# A nanobody against a DUF4783 domain-containing protein

The starting design is a nanobody that lies across the β-strands of its target, a DUF4783 domain-containing protein, using all three binding loops (CDRs) and a little of its framework.

Target sequence: MKNLPFLFVFLFAIIWFSEANEVRNNTLTINDVFTYFRSGSSKEIARYFDQTVLLNINGKNGDYSKSQAEYILRDFFLKYPPLDFNVLHQAGSPGPTIFYVGSYQSKGEQFRVLIKGNSKSEVLRIFSIDIIKTKI

Starting binder: EVQLQASGGGLVQPGGSLRLSCAASGITSELLLVSWYRQAPGKQREVVATISISGDTSYQDSVEGRFTISRDMAKNTVYLQMNSLKPEDTAVYFCNALELDGGGETYWGQGTQVTVSS

Structure prediction before any mutation:
Amino acid sequence: MKNLPFLFVFLFAIIWFSEANEVRNNTLTINDVFTYFRSGSSKEIARYFDQTVLLNINGKNGDYSKSQAEYILRDFFLKYPPLDFNVLHQAGSPGPTIFYVGSYQSKGEQFRVLIKGNSKSEVLRIFSIDIIKTKI
Amino acid sequence: EVQLQASGGGLVQPGGSLRLSCAASGITSELLLVSWYRQAPGKQREVVATISISGDTSYQDSVEGRFTISRDMAKNTVYLQMNSLKPEDTAVYFCNALELDGGGETYWGQGTQVTVSS
Repeated sequence: MKNLPFLFVFLFAIIWFSEANEVRNNTLTINDVFTYFRSGSSKEIARYFDQTVLLNINGKNGDYSKSQAEYILRDFFLKYPPLDFNVLHQAGSPGPTIFYVGSYQSKGEQFRVLIKGNSKSEVLRIFSIDIIKTKI
Repeated sequence: EVQLQASGGGLVQPGGSLRLSCAASGITSELLLVSWYRQAPGKQREVVATISISGDTSYQDSVEGRFTISRDMAKNTVYLQMNSLKPEDTAVYFCNALELDGGGETYWGQGTQVTVSS
């Protein structure tokens, strides 16, 4: 008769452990994405894409499958090889949709990168990326 | 220097509506993100709604469906339409913006008081 309270304690611990791991994984996940931008690794970034990704790159926008988006991002990195990627201060992101902002440096060009993801449940999923040319 | 002027607060009854305005001046480029924050007495400042340069929005769960963030590009103004107001929405509301160009600085407006009371 004392086994039911013990089972509830285990279930609570599992739930809290899962939530703590989810938050830690999301933080590590976005830092990895920043590293992959810094190295121009479109294949690695694409692992975090949702099934479809809205891309707006240099004023060309479209709704793309995960593999199409990876290909488009690869072409961007080939045309504008990364020299640096600096994470800027993130303005508040209420709810499950999160905005991340970085400054992307390539030779002779600078871009602001806005990454939009959903992190509500288990894994950060990128559903949109804006890459907008800025003045040096 | 970017300056933000927040306005539109006031006293309303529960179920009422208010529209907050955040007018930007001194900008040399577009605003990448604009957010509304609020701070209730004895609580920490919290983000309520955000709108991006491309028009994507994000809302705190407690206000989704009641509040709408929008922008008027010609006026460099971001609005927060607040409908179905509740006493829990009583707070000082602040706008915050990140400029597209520059070093990634953010700018705060002064607060505007919203009070929802019978």

Numbering is sequential along each chain and follows no antibody scheme. The structures and binding effects described here may be plausible, but all are computed and none is measured.

In CDR1, binder L32 and L33 cover a hydrophobic patch formed by target F99, V101 and L114. In CDR2, binder S54 hydrogen-bonds to target K116 and D130, while binder D56 forms a salt bridge with that lysine. CDR3 runs past target R112 toward K135.

## The CDR2 and CDR3 contacts

What does T28I+S52T+D101E do?

It is predicted to boost binding and becomes the parent sequence. The added methyl of binder T52 settles against target F99 and L114, which serine only grazed. The longer E101 keeps a hydrogen bond to the target K135 backbone and also reaches target T134. Binder position 28 has no steady contact either way, and no substitution can be credited alone.

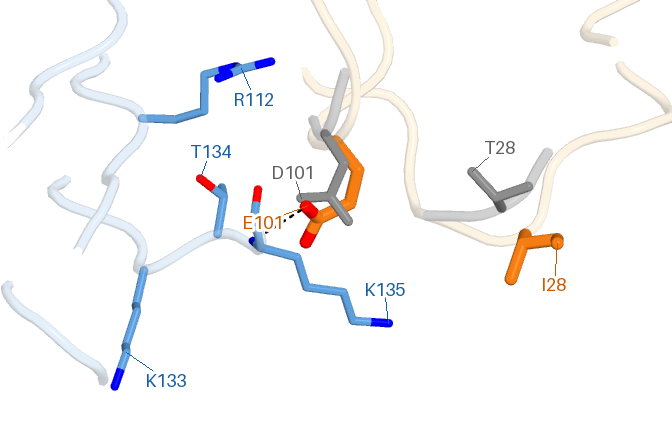
D101E and T28I, with old side chains in gray, new ones in orange and target R112, K133, T134 and K135 in blue. In every panel, a dashed line is a polar contact in that particular model; only those that persist from model to model count as bonds in the text.

How does Y59V+G102S+G104M fare?

Predicted binding is much weaker. Binder V59 keeps the backbone hydrogen bond to target G95, and binder M104 meets target L88, but S102 loses glycine's backbone bond to target R112. CDR3 may need its flexible glycines, although the valine could also contribute.

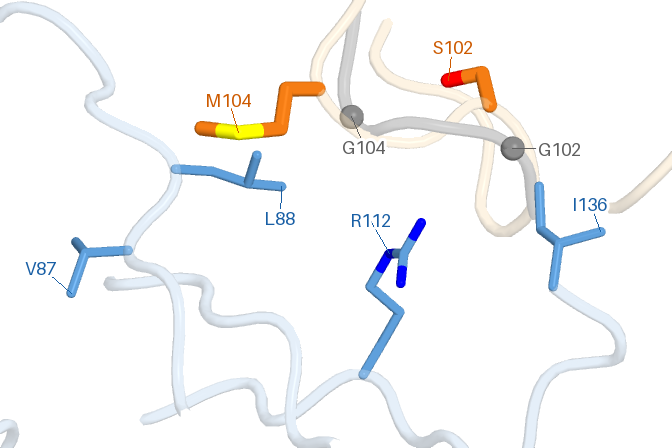
G104M and G102S near target V87, L88, R112 and I136.

What about Y59L alone?

This variant is a better predicted binder and is carried forward. Binder L59, in CDR2, gives up the backbone bond to target G95 and only brushes that loop, while binder Q60 loses contact with target P94. These contacts do not explain the gain.

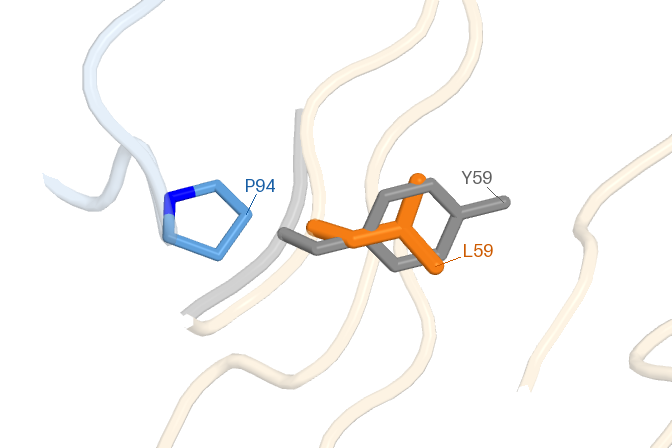
Y59L beside target P94.

What happens with L32P+S54W+E101T+G104A?

The modelled interaction gets far weaker, and the binder cannot be placed reliably. In the parent sequence, L32 rests against target V101 and R112, and binder S54 bonds to target K116 and D130. Proline may distort CDR1, or tryptophan may crowd a polar site, but neither effect is isolated.

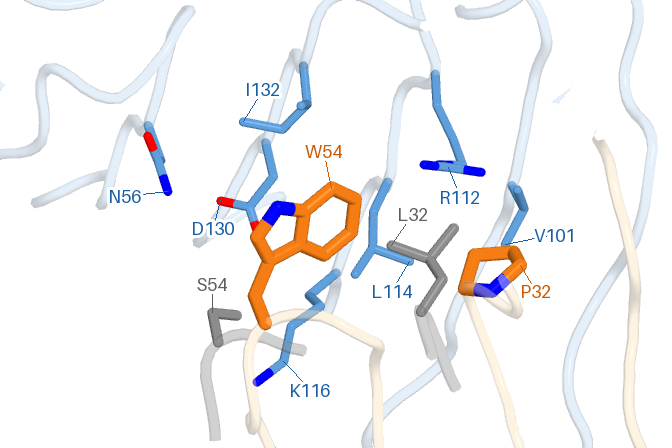
S54W and L32P with target V101, R112, K116 and D130.

Does reverting with E101D matter?

Predicted binding is about the same, so the parent sequence keeps E101. Aspartate still holds target K135 and adds a backbone bond to target R112, but no longer reaches target T134. Either acid seems to suit this CDR3 position.

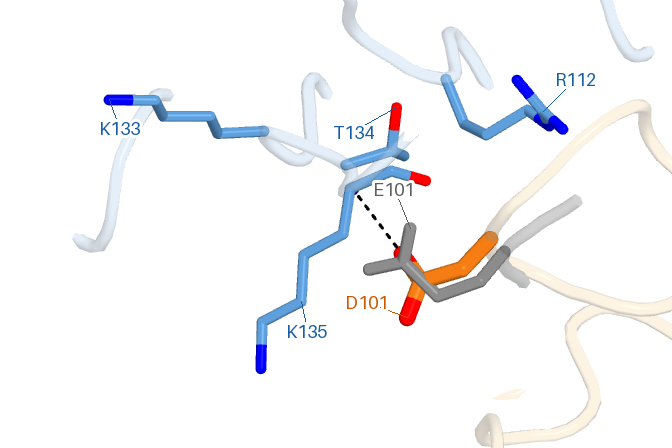
E101D near target R112, T134 and K135.

What is the effect of T52I+S58T+L59N+L100V?

It is predicted to diminish binding greatly. Binder V100 retains its backbone bond but loses leucine's close fit against target R112, I132 and T134, plausibly because valine is too short. Binder T58 also lets go of target P94 and G95, so the cost may be shared between CDR2 and CDR3.

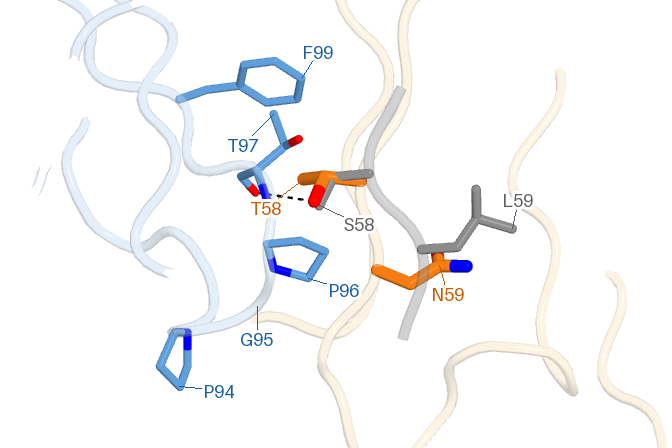
S58T and L59N with target P94, G95, T97 and F99.

## Around target H89, R112 and K116

How does I28T+T52S+L59Y+L98K compare?

It is a much poorer predicted binder. Three substitutions restore starting residues, with binder S52 loosening its contact with target F99 and L114. In CDR3, L98 lay against target V101, whereas lysine lies against target H89 and brings a positive charge near target R112. Repulsion is a plausible cause, though untested alone.

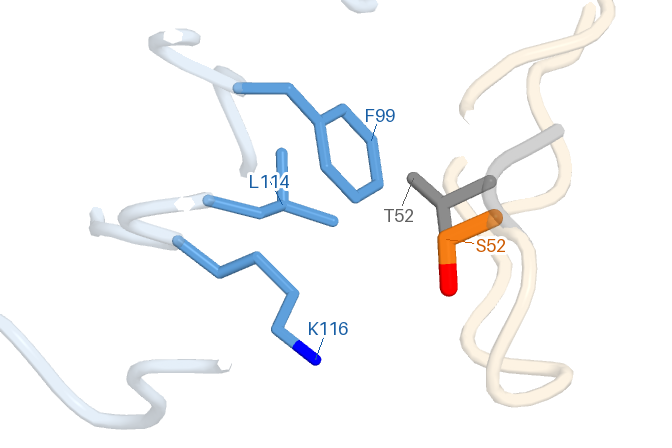
T52S beside target F99, L114 and K116.

What comes of T52D+L59Y+E101D+G102S?

The modelled interaction gets weaker. Binder D52 gains a salt bridge to target K116 but sits near the like-charged target D130, and binder S54 loses its bond to the lysine. These costs may outweigh the new ion pair. Binder S102 keeps its backbone bond to target R112 here, so serine does not always break it.

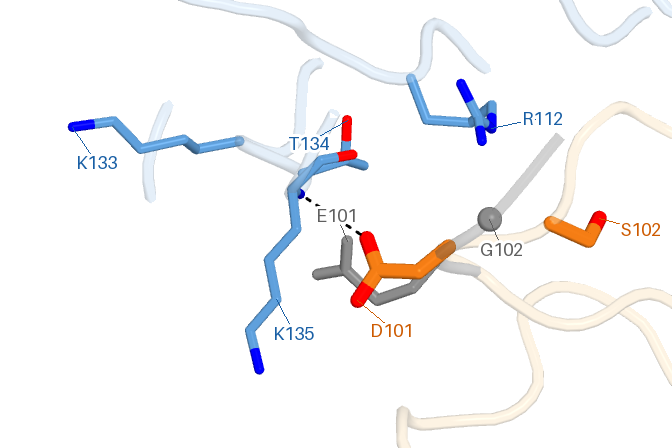
E101D and G102S near target R112, T134 and K135.

And T52S+L59Y+L98E+G103D?

Predicted binding is stronger, making this the parent sequence. Binder E98 trades leucine's contact with target V101 for a hydrogen bond to target H89, while binder S52, Y59 and D103 touch the target only lightly. The L98K variant shares the reversions at 52 and 59, which suggests that negative charge suits CDR3 near target H89 and R112. The two new acids arrive together, however, so their effects cannot be separated.

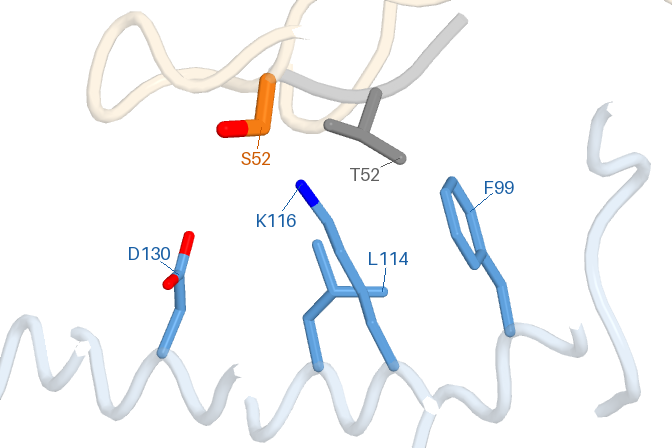
T52S with target F99, L114, K116 and D130.

What does V34T+S58Y+E98R+E101D change?

Predicted binding falls steeply, and no dependable arrangement of the complex emerges. Arginine replaces the glutamate that bonded to target H89 and may be repelled by target R112. Tyrosine may also be too bulky where binder S58 met target P94. Binder V34 had no steady target contact to lose.

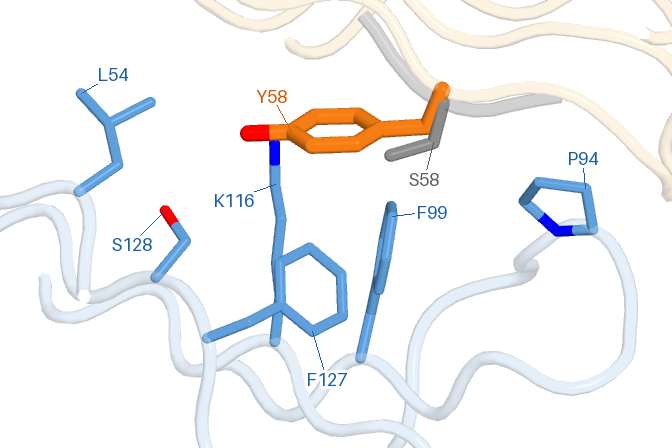
S58Y laid onto the parent's pose, near target P94, F99, K116 and F127.

Where does V34T+S52T+E98P+E101D lead?

It gives a far poorer predicted binder, again of uncertain placement. Proline cannot reproduce glutamate's hydrogen bond to target H89 and may bend CDR3. Binder T52 and D101 are tolerated in earlier designs, so suspicion falls on E98P or on V34T, which the previous variant also carries.

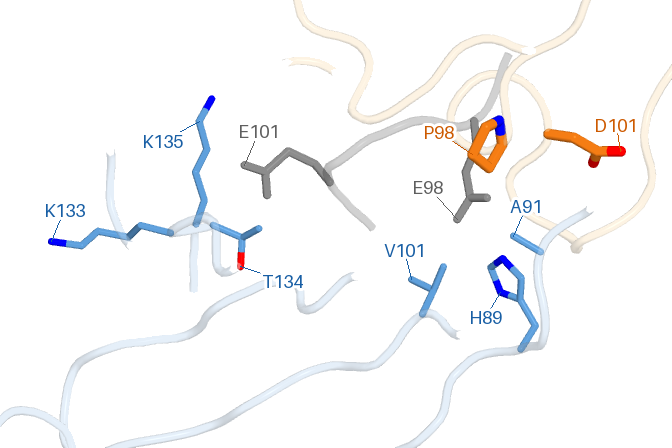
E98P and E101D laid onto the parent's pose, with target H89, V101, T134 and K135.

## CDR2, from target D130 to the P94 loop

How does the interface respond to S54T?

The modelled interaction is essentially unchanged in strength, and the parent sequence stays. Threonine remains against target N56 and exchanges the hydrogen bond to target D130 for contact with target I132. The nonpolar gain may offset the polar loss.

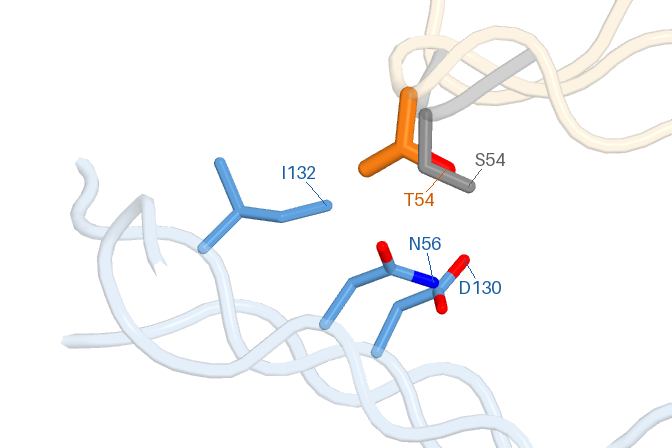
S54T among target N56, D130 and I132.

What follows from S52N+S54H+S58L+E98D?

Predicted binding is far weaker, and the binder shifts on the target. Binder N52 takes over the bond to target D130 from position 54, but binder L58 moves from target P94 to F127, and framework V47 leaves target G92, S93 and P94. The shorter D98 also loses the bond to target H89. Either the shift or the shorter reach could matter.

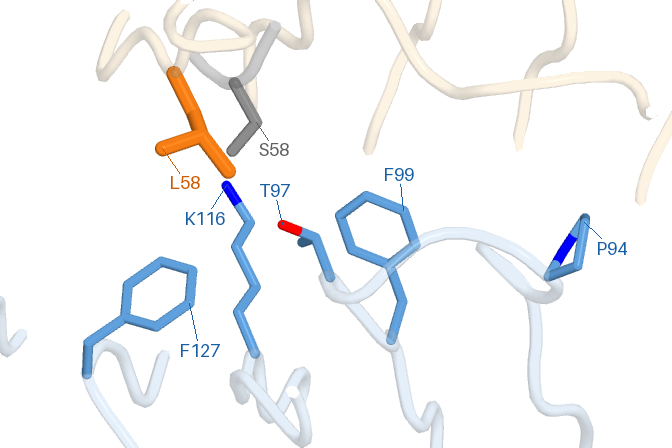
S58L with target P94, F99, K116 and F127.

What does Y59I do on its own?

It is predicted to diminish binding sharply. Both side chains only skim the target loop around P94, yet CDR2 rearranges: binder S54, D56 and S58 lose contact with target N56, L54 and P94, respectively, and make other contacts. Since leucine helps in an earlier parent and valine appears in a much poorer variant, branching next to the backbone may be unfavorable here. The direct contacts do not settle it.

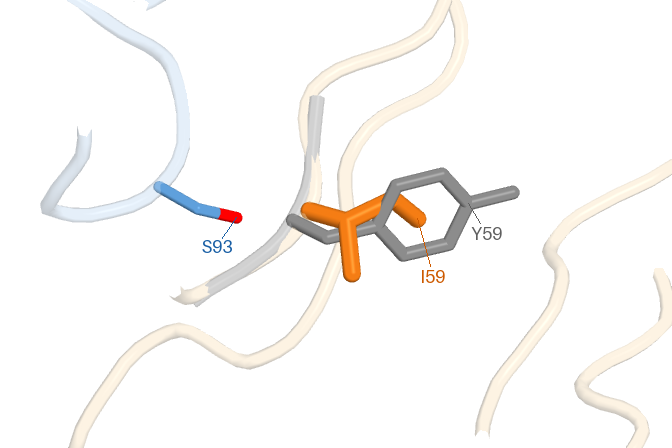
Y59I near target S93, with the old binder laid onto the new pose.

## CDR1 and CDR3 over the strands

How does E98M turn out?

The modelled interaction gets much weaker. Methionine lies against target H89 and V101, but the hydrogen bond to the histidine is gone. This single substitution suggests that glutamate's charge or hydrogen bonding is worth more here than added hydrophobic contact.

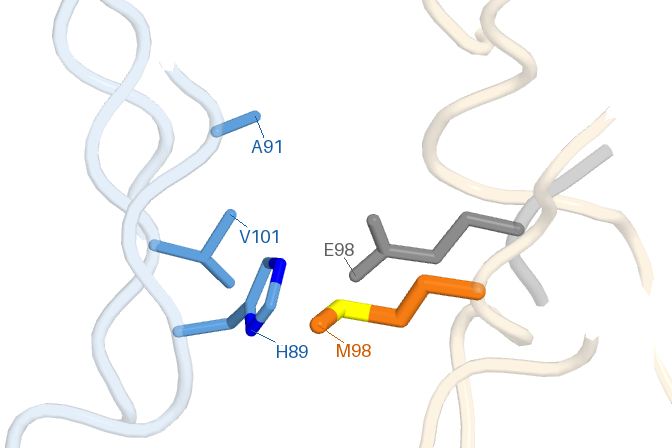
E98M beside target H89, A91 and V101.

What about T50L+S52W+L100F+E101D?

This is a much poorer predicted binder, with no trustworthy model of how it sits. In the parent sequence, T50 contacts target F99, binder S52 lies near target L114, and binder L100 fits against target R112, I132 and T134. Enlarging all three may overfill the interface.

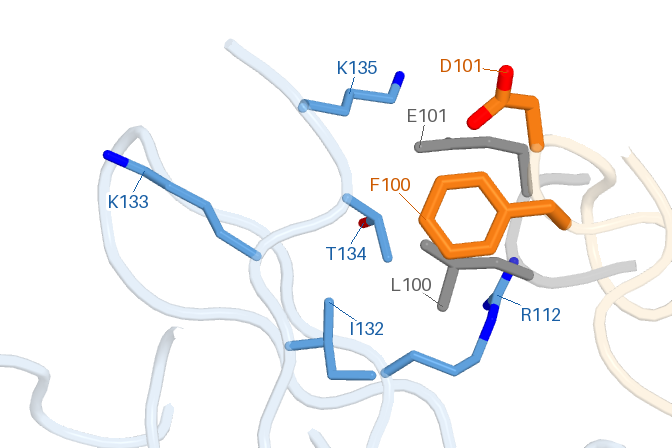
L100F and E101D with target R112, I132, T134 and K135.

Does L33T make a difference?

Predicted binding is far weaker, and the binder's position becomes uncertain. Binder L33 covers target F99 and L114, and the shorter, more polar threonine probably cannot bury that surface. So large an effect from one substitution points to this CDR1 leucine as an anchor.

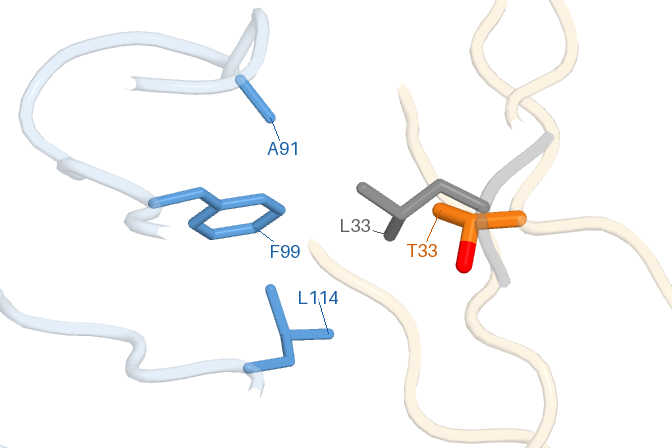
L33T laid onto the parent's pose, near target A91, F99 and L114.

What happens with G104L?

The modelled interaction weakens greatly. Leucine rests against target L88 and R112, where glycine made only glancing contact with the target, but CDR2 loses its contacts with target L54, N56 and P94. A side chain here may restrict CDR3 and disturb how the rest of the binder is seated.

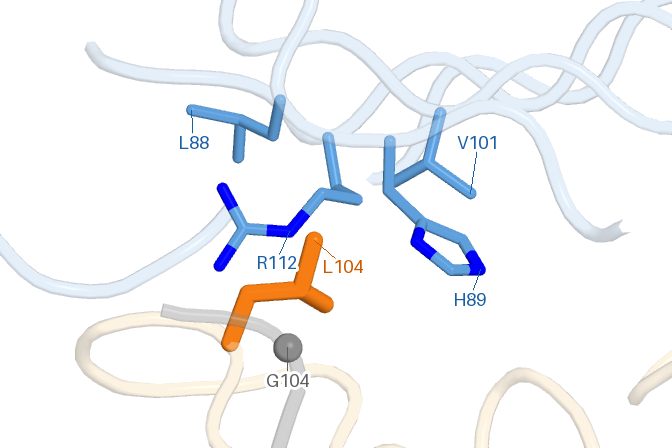
G104L near target L88, H89, V101 and R112.

## The whole interface

The best design comes from the T52S+L59Y+L98E+G103D variant and differs from the start by T28I+L98E+D101E+G103D. It is a far better predicted binder than the starting design, with a confidently modelled interface.

Its sequence is: EVQLQASGGGLVQPGGSLRLSCAASGIISELLLVSWYRQAPGKQREVVATISISGDTSYQDSVEGRFTISRDMAKNTVYLQMNSLKPEDTAVYFCNAEELEGDGETYWGQGTQVTVSS

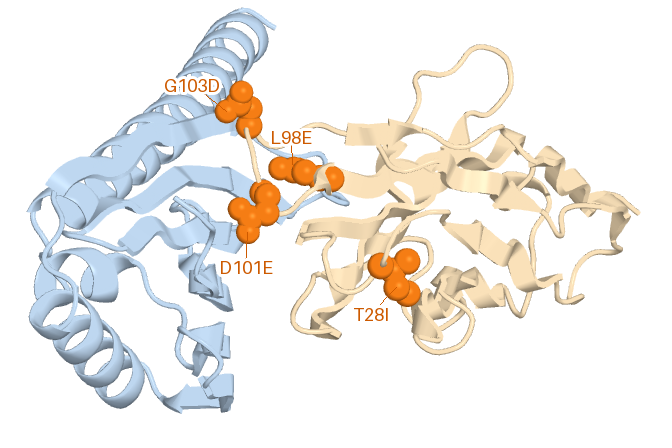
The final complex, with the target in pale blue, the binder in pale orange and side chains that differ from the start as orange spheres.

What does this target want from a binder?

The predictions favor a hydrophobic center, with binder L32 and L33 over target F99, V101 and L114, and binder L100 against target R112, I132 and T134. Of these leucines, only L33 is tested alone. Framework V47 and a small serine at binder 58 hold the target loop around P94.

Around that center, they favor acidic binder residues: E98 bonding to target H89, D56 and D61 pairing with target K116 and K120, and either glutamate or aspartate at 101 beside target K135. Serine or threonine suits binder 52 and 54, and glycine is favored at 102 and especially 104. Binder 59 accommodates tyrosine or leucine.

Single substitutions argue against threonine at binder 33, isoleucine at 59, methionine at 98 and leucine at 104. Less certainly, because they occur only in combinations, the predictions also disfavor positive charge at binder 98, aspartate at 52, proline at 32 or 98, and bulky aromatics at 52, 54, 58 or 100.